# Interface changes in a minibinder against a bZIP transcription factor

The starting design was a 72-residue minibinder whose two helices lay along a largely helical target, a bZIP transcription factor from the Terrabacteria group (possibly a single domain of it). All structures and binding outcomes reported here were computed, not measured.

Target sequence: MITDDLGKSLHDKATRGEVLSDAEQAQLEQWYARQDLQESTMLELAAPTETLTKLREQVDGALAELLAVTQSIQELAAENEVLRNELVVLRRQLTPFLTSQSV

Starting design: SREIERRFETALPAFRRFHRRALRRIVAFARRNPGDPEARRYADRAFRLVGGAYVVVQQEYARAEEEERRSQ

Computed backbone of the complex, before any changes:
């Protein structure tokens, strides 16, 4: 069973762009699903006496996680662009060779 | 390169979960504090941040899709 500490650690690892093993990815996905279920139940049943500070902390936490994932996506997109440009260069280097062989 | 593309593709479901979670928490906060102007300003800022994150992510995946089409 995955703990919140482990789930947070795997989330941090993923958002930094570090590679997760298949087992780690499955654990993270299970932790996300558990968080979604717990959050839906808590938000529907939240007591009227719950303090403004606690609710604000929950929003701050969710925003921080969302922005971290957004930054990770931007970093992955930048890495993909570099690789794509490398492939374009390689294709240009190979094209004269392939055309020469066809003639 | 296949590793990076795989991670990029799998990041979208994670983003959707956190986007949904953030929206639900902001709504819960706003519902609990309907008459507080300071709470309303915070919720409005939080909604704008969530919307900005969504636009950024949408643009990254749209750009990647266009680049893939041009490479074919």
């Amino acid at each position: 069973m995955i703990t919140d500490d482990l789930g947070k650690s795997l989330h941090d690892k993923a958002t930094r762009g570090e590679v997760l093993s298949d087992a780690e990815q499955a654990q993270l996905e299970q932790w996300y699903a558990r968080q979604d279920l717990q959050e839906s139940t808590m938000l529907e049943l939240a007591a009227p006496t719950e303090t403004l500070t606690k609710l604000r902390e929950q929003v701050d936490g969710a925003l921080a996680e969302l922005l971290a994932v957004t930054q990770s996506i931007q970093e992955l997109a930048a890495e993909n662009e570099v690789l794509r440009n490398e492939l374009v260069v390689l294709r240009r280097q190979l094209t004269p060779f392939l055309t020469s062989q066809s003639v | 390169s296949r590793e990076i593309e795989r991670r990029f593709e799998t990041a979208l479901p994670a983003f959707r979960r956190f986007h949904r979670r953030a929206l639900r928490r902001i709504v819960a906060f706003a519902r609990r504090n309907p008459g507080d102007p300071e709470a309303r300003r915070y919720a409005d800022r939080a909604f704008r941040l969530v919307g900005g994150a969504y636009v950024v992510v949408q643009q990254e995946y749209a750009r990647a899709e266009e680049e893939e089409r041009r490479s074919q």

Binder helix 1 set Phe8, Phe15 and Phe18 against a hydrophobic strip formed by target Leu66, Val69, Ile73 and Leu76, while its Arg20, Arg21, Arg24 and Arg25 paired with an acidic patch of target Asp36, Glu39 and Glu65. Helix 2 followed the target from Arg56 to Arg84. Each round was compared with the parent sequence, the best design up to that point. All changes were in the binder, and target residues are identified as such.

## Helix 1 and the adjoining loop

Round 1 made the change Ala11→Leu, where the alanine touched target Ile73. The variant looked like neither a better nor a worse predicted binder than the parent sequence and was not kept. Leucine additionally reached target Thr15 and Ser72, so there appeared to be room but little benefit in filling it.

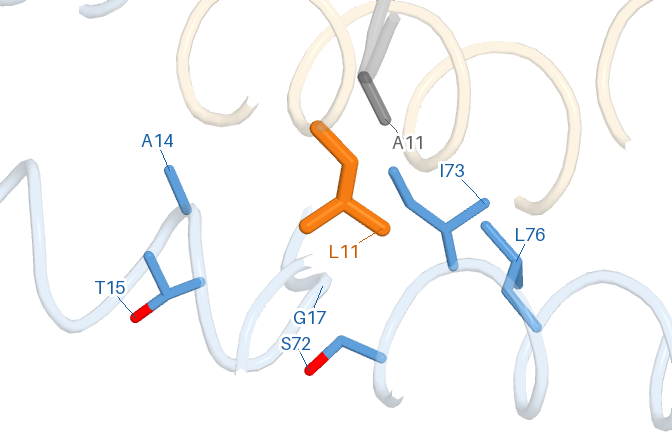
Ala11→Leu, with the old side chain gray, the new one orange, and target residues including Thr15, Ser72 and Ile73 blue. Only one of the repeated predictions is pictured each time, with dashes for its possible hydrogen bonds; a bond that most other predictions lack is treated as absent in the text.

Round 2 combined Arg21→Phe and Ile26→Phe. Arg21 had formed salt bridges with target Asp36, Glu39 and Glu65, and Ile26 had rested on target Val59. The predicted affinity trailed that of the parent sequence by a wide margin. No reliable pose emerged; lost charge pairing, added bulk or both could have been responsible.

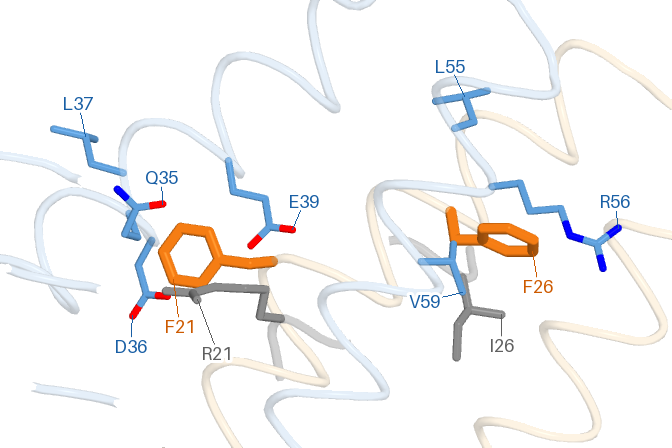
Arg21→Phe and Ile26→Phe, laid onto the parent's pose near target Asp36, Glu39 and Val59.

Round 3 introduced Arg17→Tyr at a position lying against target Tyr32. The change amounted to a predicted upgrade to binding and was carried forward. Tyrosine kept that contact and added target His11 and Gln35, suggesting that a flat ring with a polar tip suited these aromatic and polar neighbours.

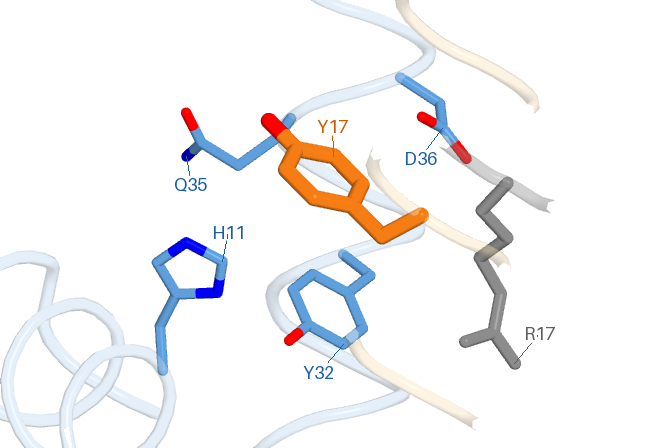
Arg17→Tyr beside target His11, Tyr32 and Gln35.

Round 4 tested Ala22→Phe, where the alanine faced target Ala62. Its effect was to reduce predicted binding sharply. The variant could not be placed with confidence, probably because the helices ran too close here to admit a larger side chain.

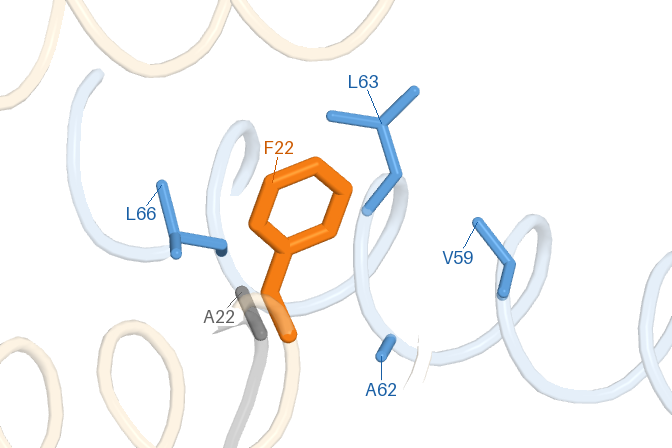
Ala22→Phe with target Val59, Ala62, Leu63 and Leu66.

In round 5, Asn33→Gln lengthened a loop residue that touched target Leu52. The variant looked about as good as the parent sequence in the predictions and was set aside. Glutamine met the same leucine, as might be expected when the amide group is conserved.

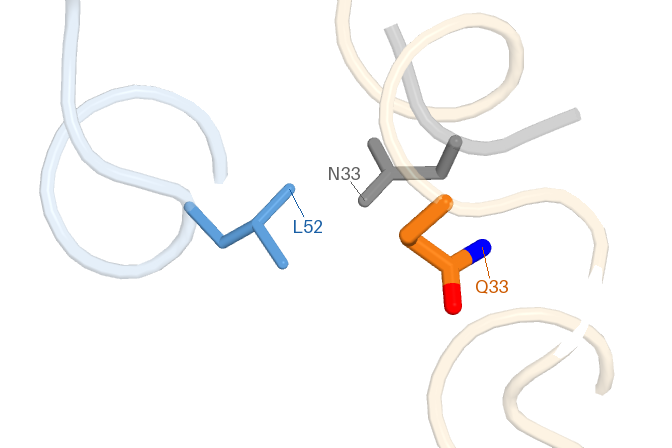
Asn33→Gln next to target Leu52.

## Contacts along the target's long helix

Round 6 made the change Tyr42→Met in helix 2. The tyrosine had lain against target Arg56 and Val59 and hydrogen-bonded to target Asp60. Computed affinity fell far below that of the parent sequence. Methionine kept both packing partners but not the hydrogen bond, and its flexible chain may have been a poor substitute for a rigid ring.

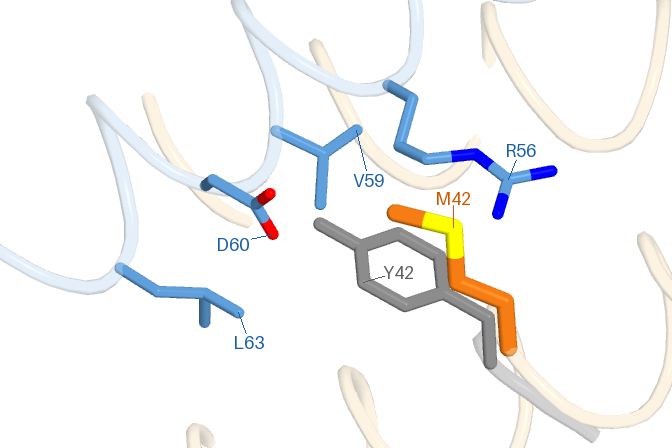
Tyr42→Met with target Arg56, Val59 and Asp60.

Round 7 examined Tyr61→Ile, where the tyrosine touched target Ile73. This was a neutral change for predicted binding, and the parent sequence stood. Isoleucine made no consistent target contact, which suggested that the original contact had contributed little.

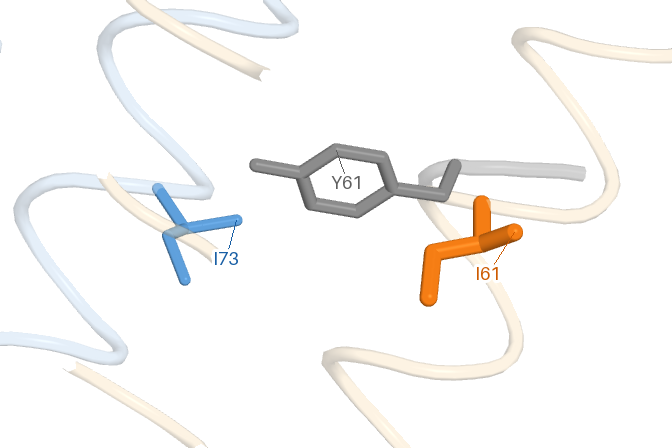
Tyr61→Ile near target Ile73.

Round 8 tested Tyr42→Trp, again replacing the residue that met target Arg56, Val59 and Asp60. The result was weaker predicted binding. Tryptophan still packed against the arginine and valine but lacked the hydrogen bond. It fared less badly than methionine, consistent with a site that preferred an aromatic ring but fitted the larger indole imperfectly.

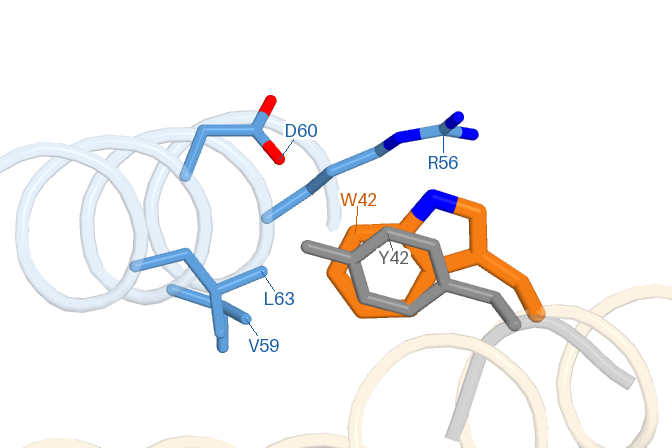
Tyr42→Trp with target Arg56, Val59 and Asp60.

Round 9 placed Ala22→Val opposite target Ala62. The variant was predicted to be a far worse binder than the parent sequence. Its pose was uncertain, and even a small branched side chain seemed to exceed the available space.

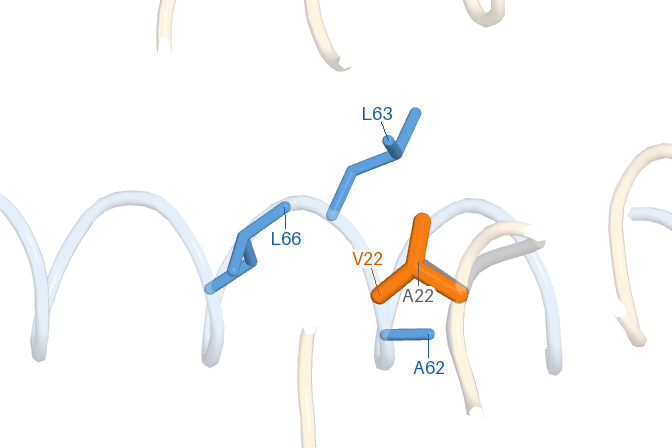
Ala22→Val, laid onto the parent's pose near target Ala62, Leu63 and Leu66.

Round 10 made the change Leu49→Ile at a contact with target Leu63. Modelled affinity roughly equalled that of the parent sequence, which was retained. Isoleucine also reached target Leu67, but either isomer apparently served on this nonpolar surface.

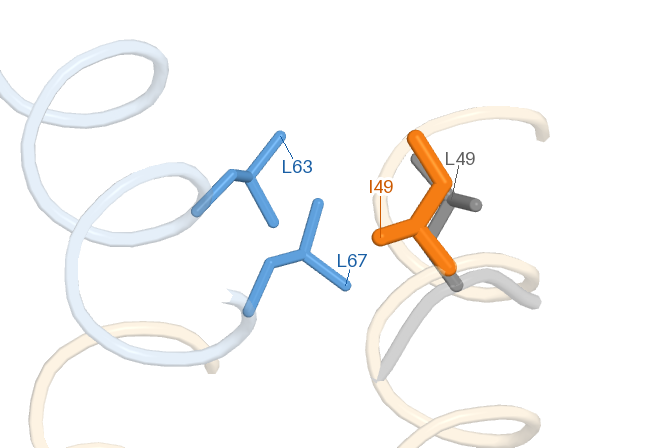
Leu49→Ile beside target Leu63 and Leu67.

Round 11 introduced Ala46→Asp, where the alanine also touched target Leu63. The change was a predicted downgrade to binding. Aspartate kept that contact and formed a salt bridge with target Arg56, but the cost of stripping water from a charge beside leucine probably outweighed the new pairing.

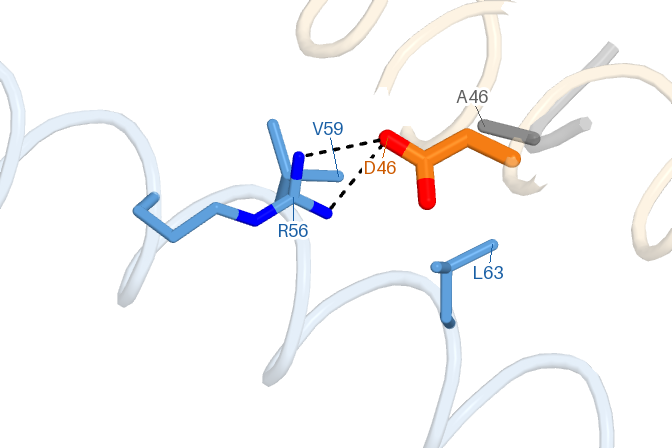
Ala46→Asp with target Arg56, Val59 and Leu63.

## The edges of the interface

Round 12 paired Pro13→Ile with Glu67→Ala. Pro13 had only grazed target Gln25, Glu29 and Tyr32, while Glu67 had formed a salt bridge with target Arg84 and sat near the like-charged target Glu81. Together the changes boosted predicted binding, and both were kept. Ile13 packed against the residues proline had grazed, plus target Leu28, and Ala67 still touched target Arg84. Fuller packing, a more regular helix or relief of charge repulsion could each have helped; neither change was tested alone.

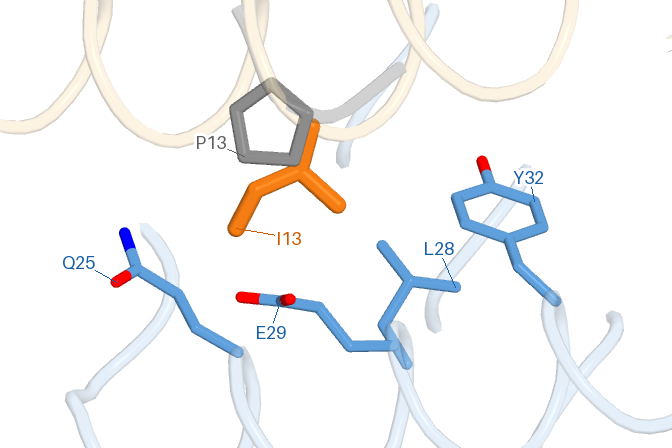
Pro13→Ile with target Gln25, Leu28, Glu29 and Tyr32.

Round 13 tested Ala64→Phe at a position with no persistent target contact. The variant looked like a better binder in the predictions and became the parent sequence. Phenylalanine reached target Asn80, probably covering surface too distant for a methyl group.

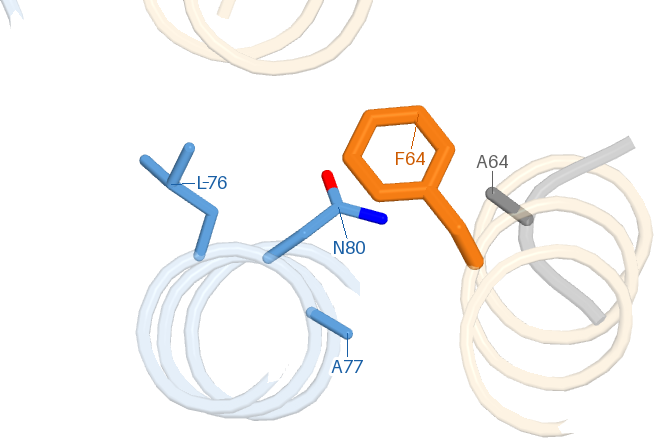
Ala64→Phe near target Leu76, Ala77 and Asn80.

## The central interface and its flanks

Round 14 made the change Arg24→Leu. The arginine had formed salt bridges with target Asp36 and Glu39 and packed against target Ser40 and Leu43. Predicted affinity lagged far behind that of the parent sequence. Leucine merely brushed the latter pair, so the loss of positive charge and reach at the acidic patch was the likely cause.

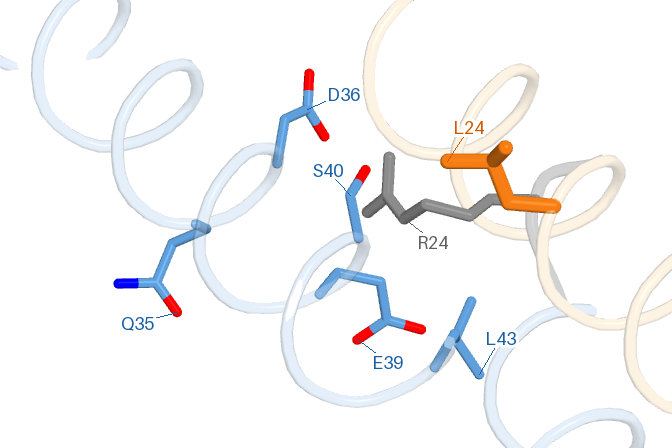
Arg24→Leu with target Asp36, Glu39, Ser40 and Leu43.

Round 15 examined Phe18→Leu, where the ring touched target His11, Thr15, Glu65, Leu66 and Val69. The change ranked as an upgrade to computed binding and was adopted. Leucine kept all of these except Thr15, while nearby, binder Tyr17 regained a contact with target His11 and binder Ala14 met target Ala14. The smaller side chain may have let its neighbours settle closer.

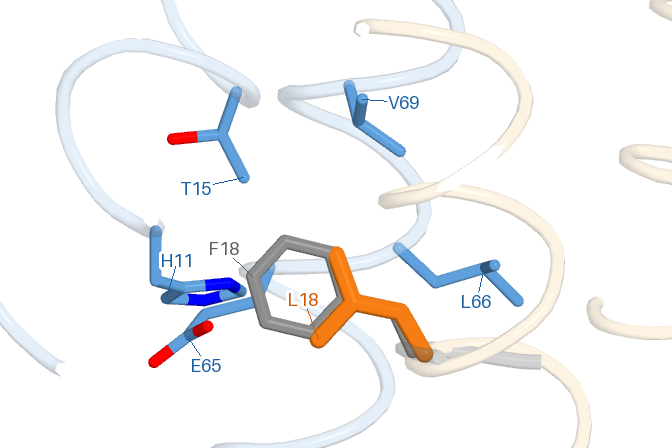
Phe18→Leu among target His11, Thr15, Glu65, Leu66 and Val69.

Round 16 introduced Ala22→Glu, where the alanine now lightly touched target Ala62 and Leu66. The effect was a large reduction in predicted binding. Glutamate contacted target Val59, Ala62 and Leu63 and hydrogen-bonded to that leucine's backbone. Like phenylalanine and valine, it was probably too large, with the added burden of a charge in nonpolar surroundings.

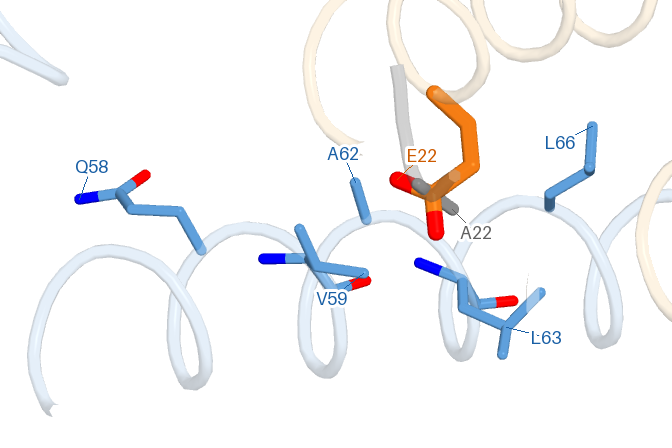
Ala22→Glu with target Val59, Ala62, Leu63 and Leu66.

Round 17 tested Arg32→Ala. The arginine had hydrogen-bonded to the backbone of target Leu43 and touched target Ala47 and Leu55. The variant was predicted to bind about as well as the parent sequence and was not kept. Alanine only skimmed target Leu55, implying that this arginine's contacts were dispensable.

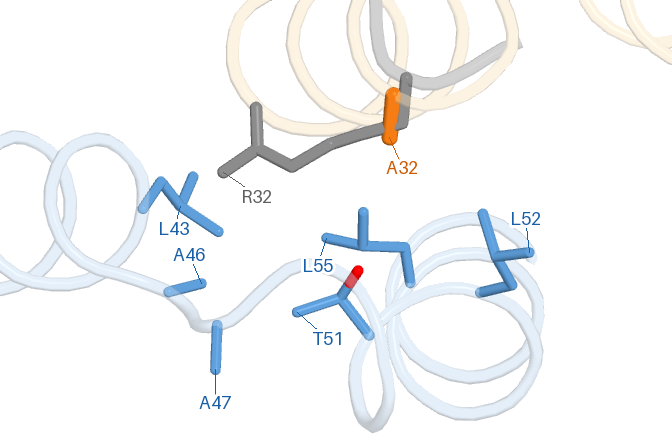
Arg32→Ala near target Leu43, Ala47 and Leu55.

Round 18 combined Tyr42→Phe, at the contact with target Arg56, Val59 and Asp60, and Val50→Leu, at a contact with target Leu66. Expected affinity approximately matched that of the parent sequence, which stayed in place. Phe42 packed against the same partners without the hydrogen bond, and Leu50 lightly touched target Leu63 and Leu66. Ring shape therefore seemed more important than the hydroxyl at position 42, although the two changes could have offset each other.

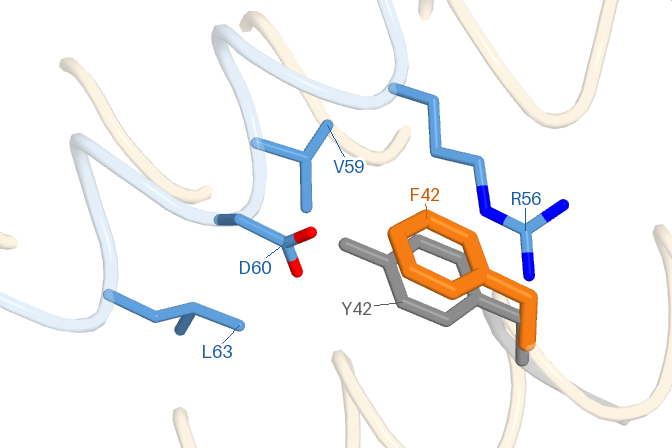
Tyr42→Phe with target Arg56, Val59 and Asp60.

Round 19 made the change Ile13→Thr, where the isoleucine lay against target Gln25, Glu29 and Tyr32. It left predicted binding essentially as it was and was not adopted. Threonine hydrogen-bonded to the glutamine and kept the other contacts, suggesting that this partly polar surface accepted either kind of branched side chain.

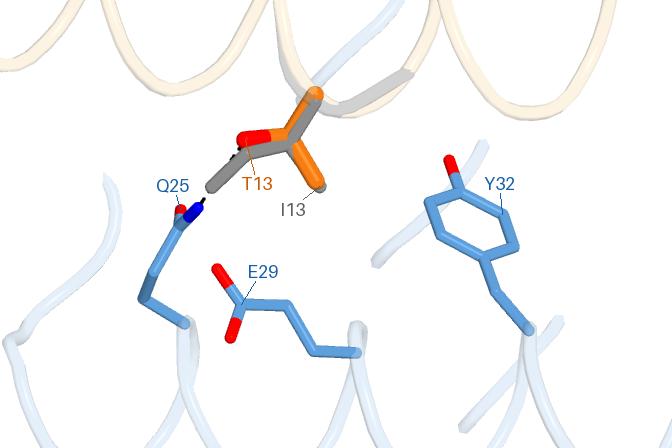
Ile13→Thr beside target Gln25, Glu29 and Tyr32.

## The resulting interface

The best design was that of round 15, carrying Pro13→Ile, Arg17→Tyr, Phe18→Leu, Ala64→Phe and Glu67→Ala. It was predicted to bind far better than the starting design, and its interface was modelled with confidence.

Final design: SREIERRFETALIAFRYLHRRALRRIVAFARRNPGDPEARRYADRAFRLVGGAYVVVQQEYARFEEAERRSQ

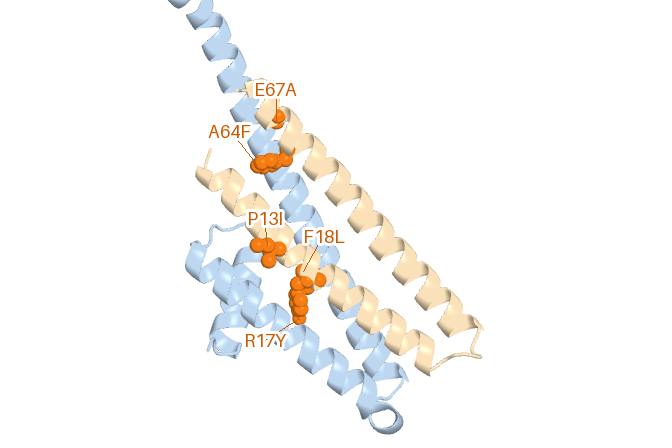
The final complex, with the target pale blue, the binder pale orange and side chains that differ from the start shown as orange spheres.

Overall, the predictions favored a binder that met the target's hydrophobic strip with nonpolar side chains and its acidic patch with arginines. On the strip, leucine was preferred to phenylalanine at binder position 18, alongside the untested Phe8 and Phe15. At the patch, the evidence was clearest for Arg24, since Arg21 was replaced only together with Ile26. The predictions also favored tyrosine at 17, alanine at 22, phenylalanine at 64, and tyrosine or possibly phenylalanine at 42. Isoleucine or threonine at 13, combined with alanine at 67, suited the edges.

The changes to avoid were enlarging Ala22, making position 24 hydrophobic, placing aspartate at 46, using methionine or tryptophan at 42, and putting phenylalanine at both 21 and 26. Positions 11, 32, 33, 49 and 61 tolerated the changes tried without benefit. Added contacts alone did not ensure better predicted binding; side chains apparently also had to match the local space and charge.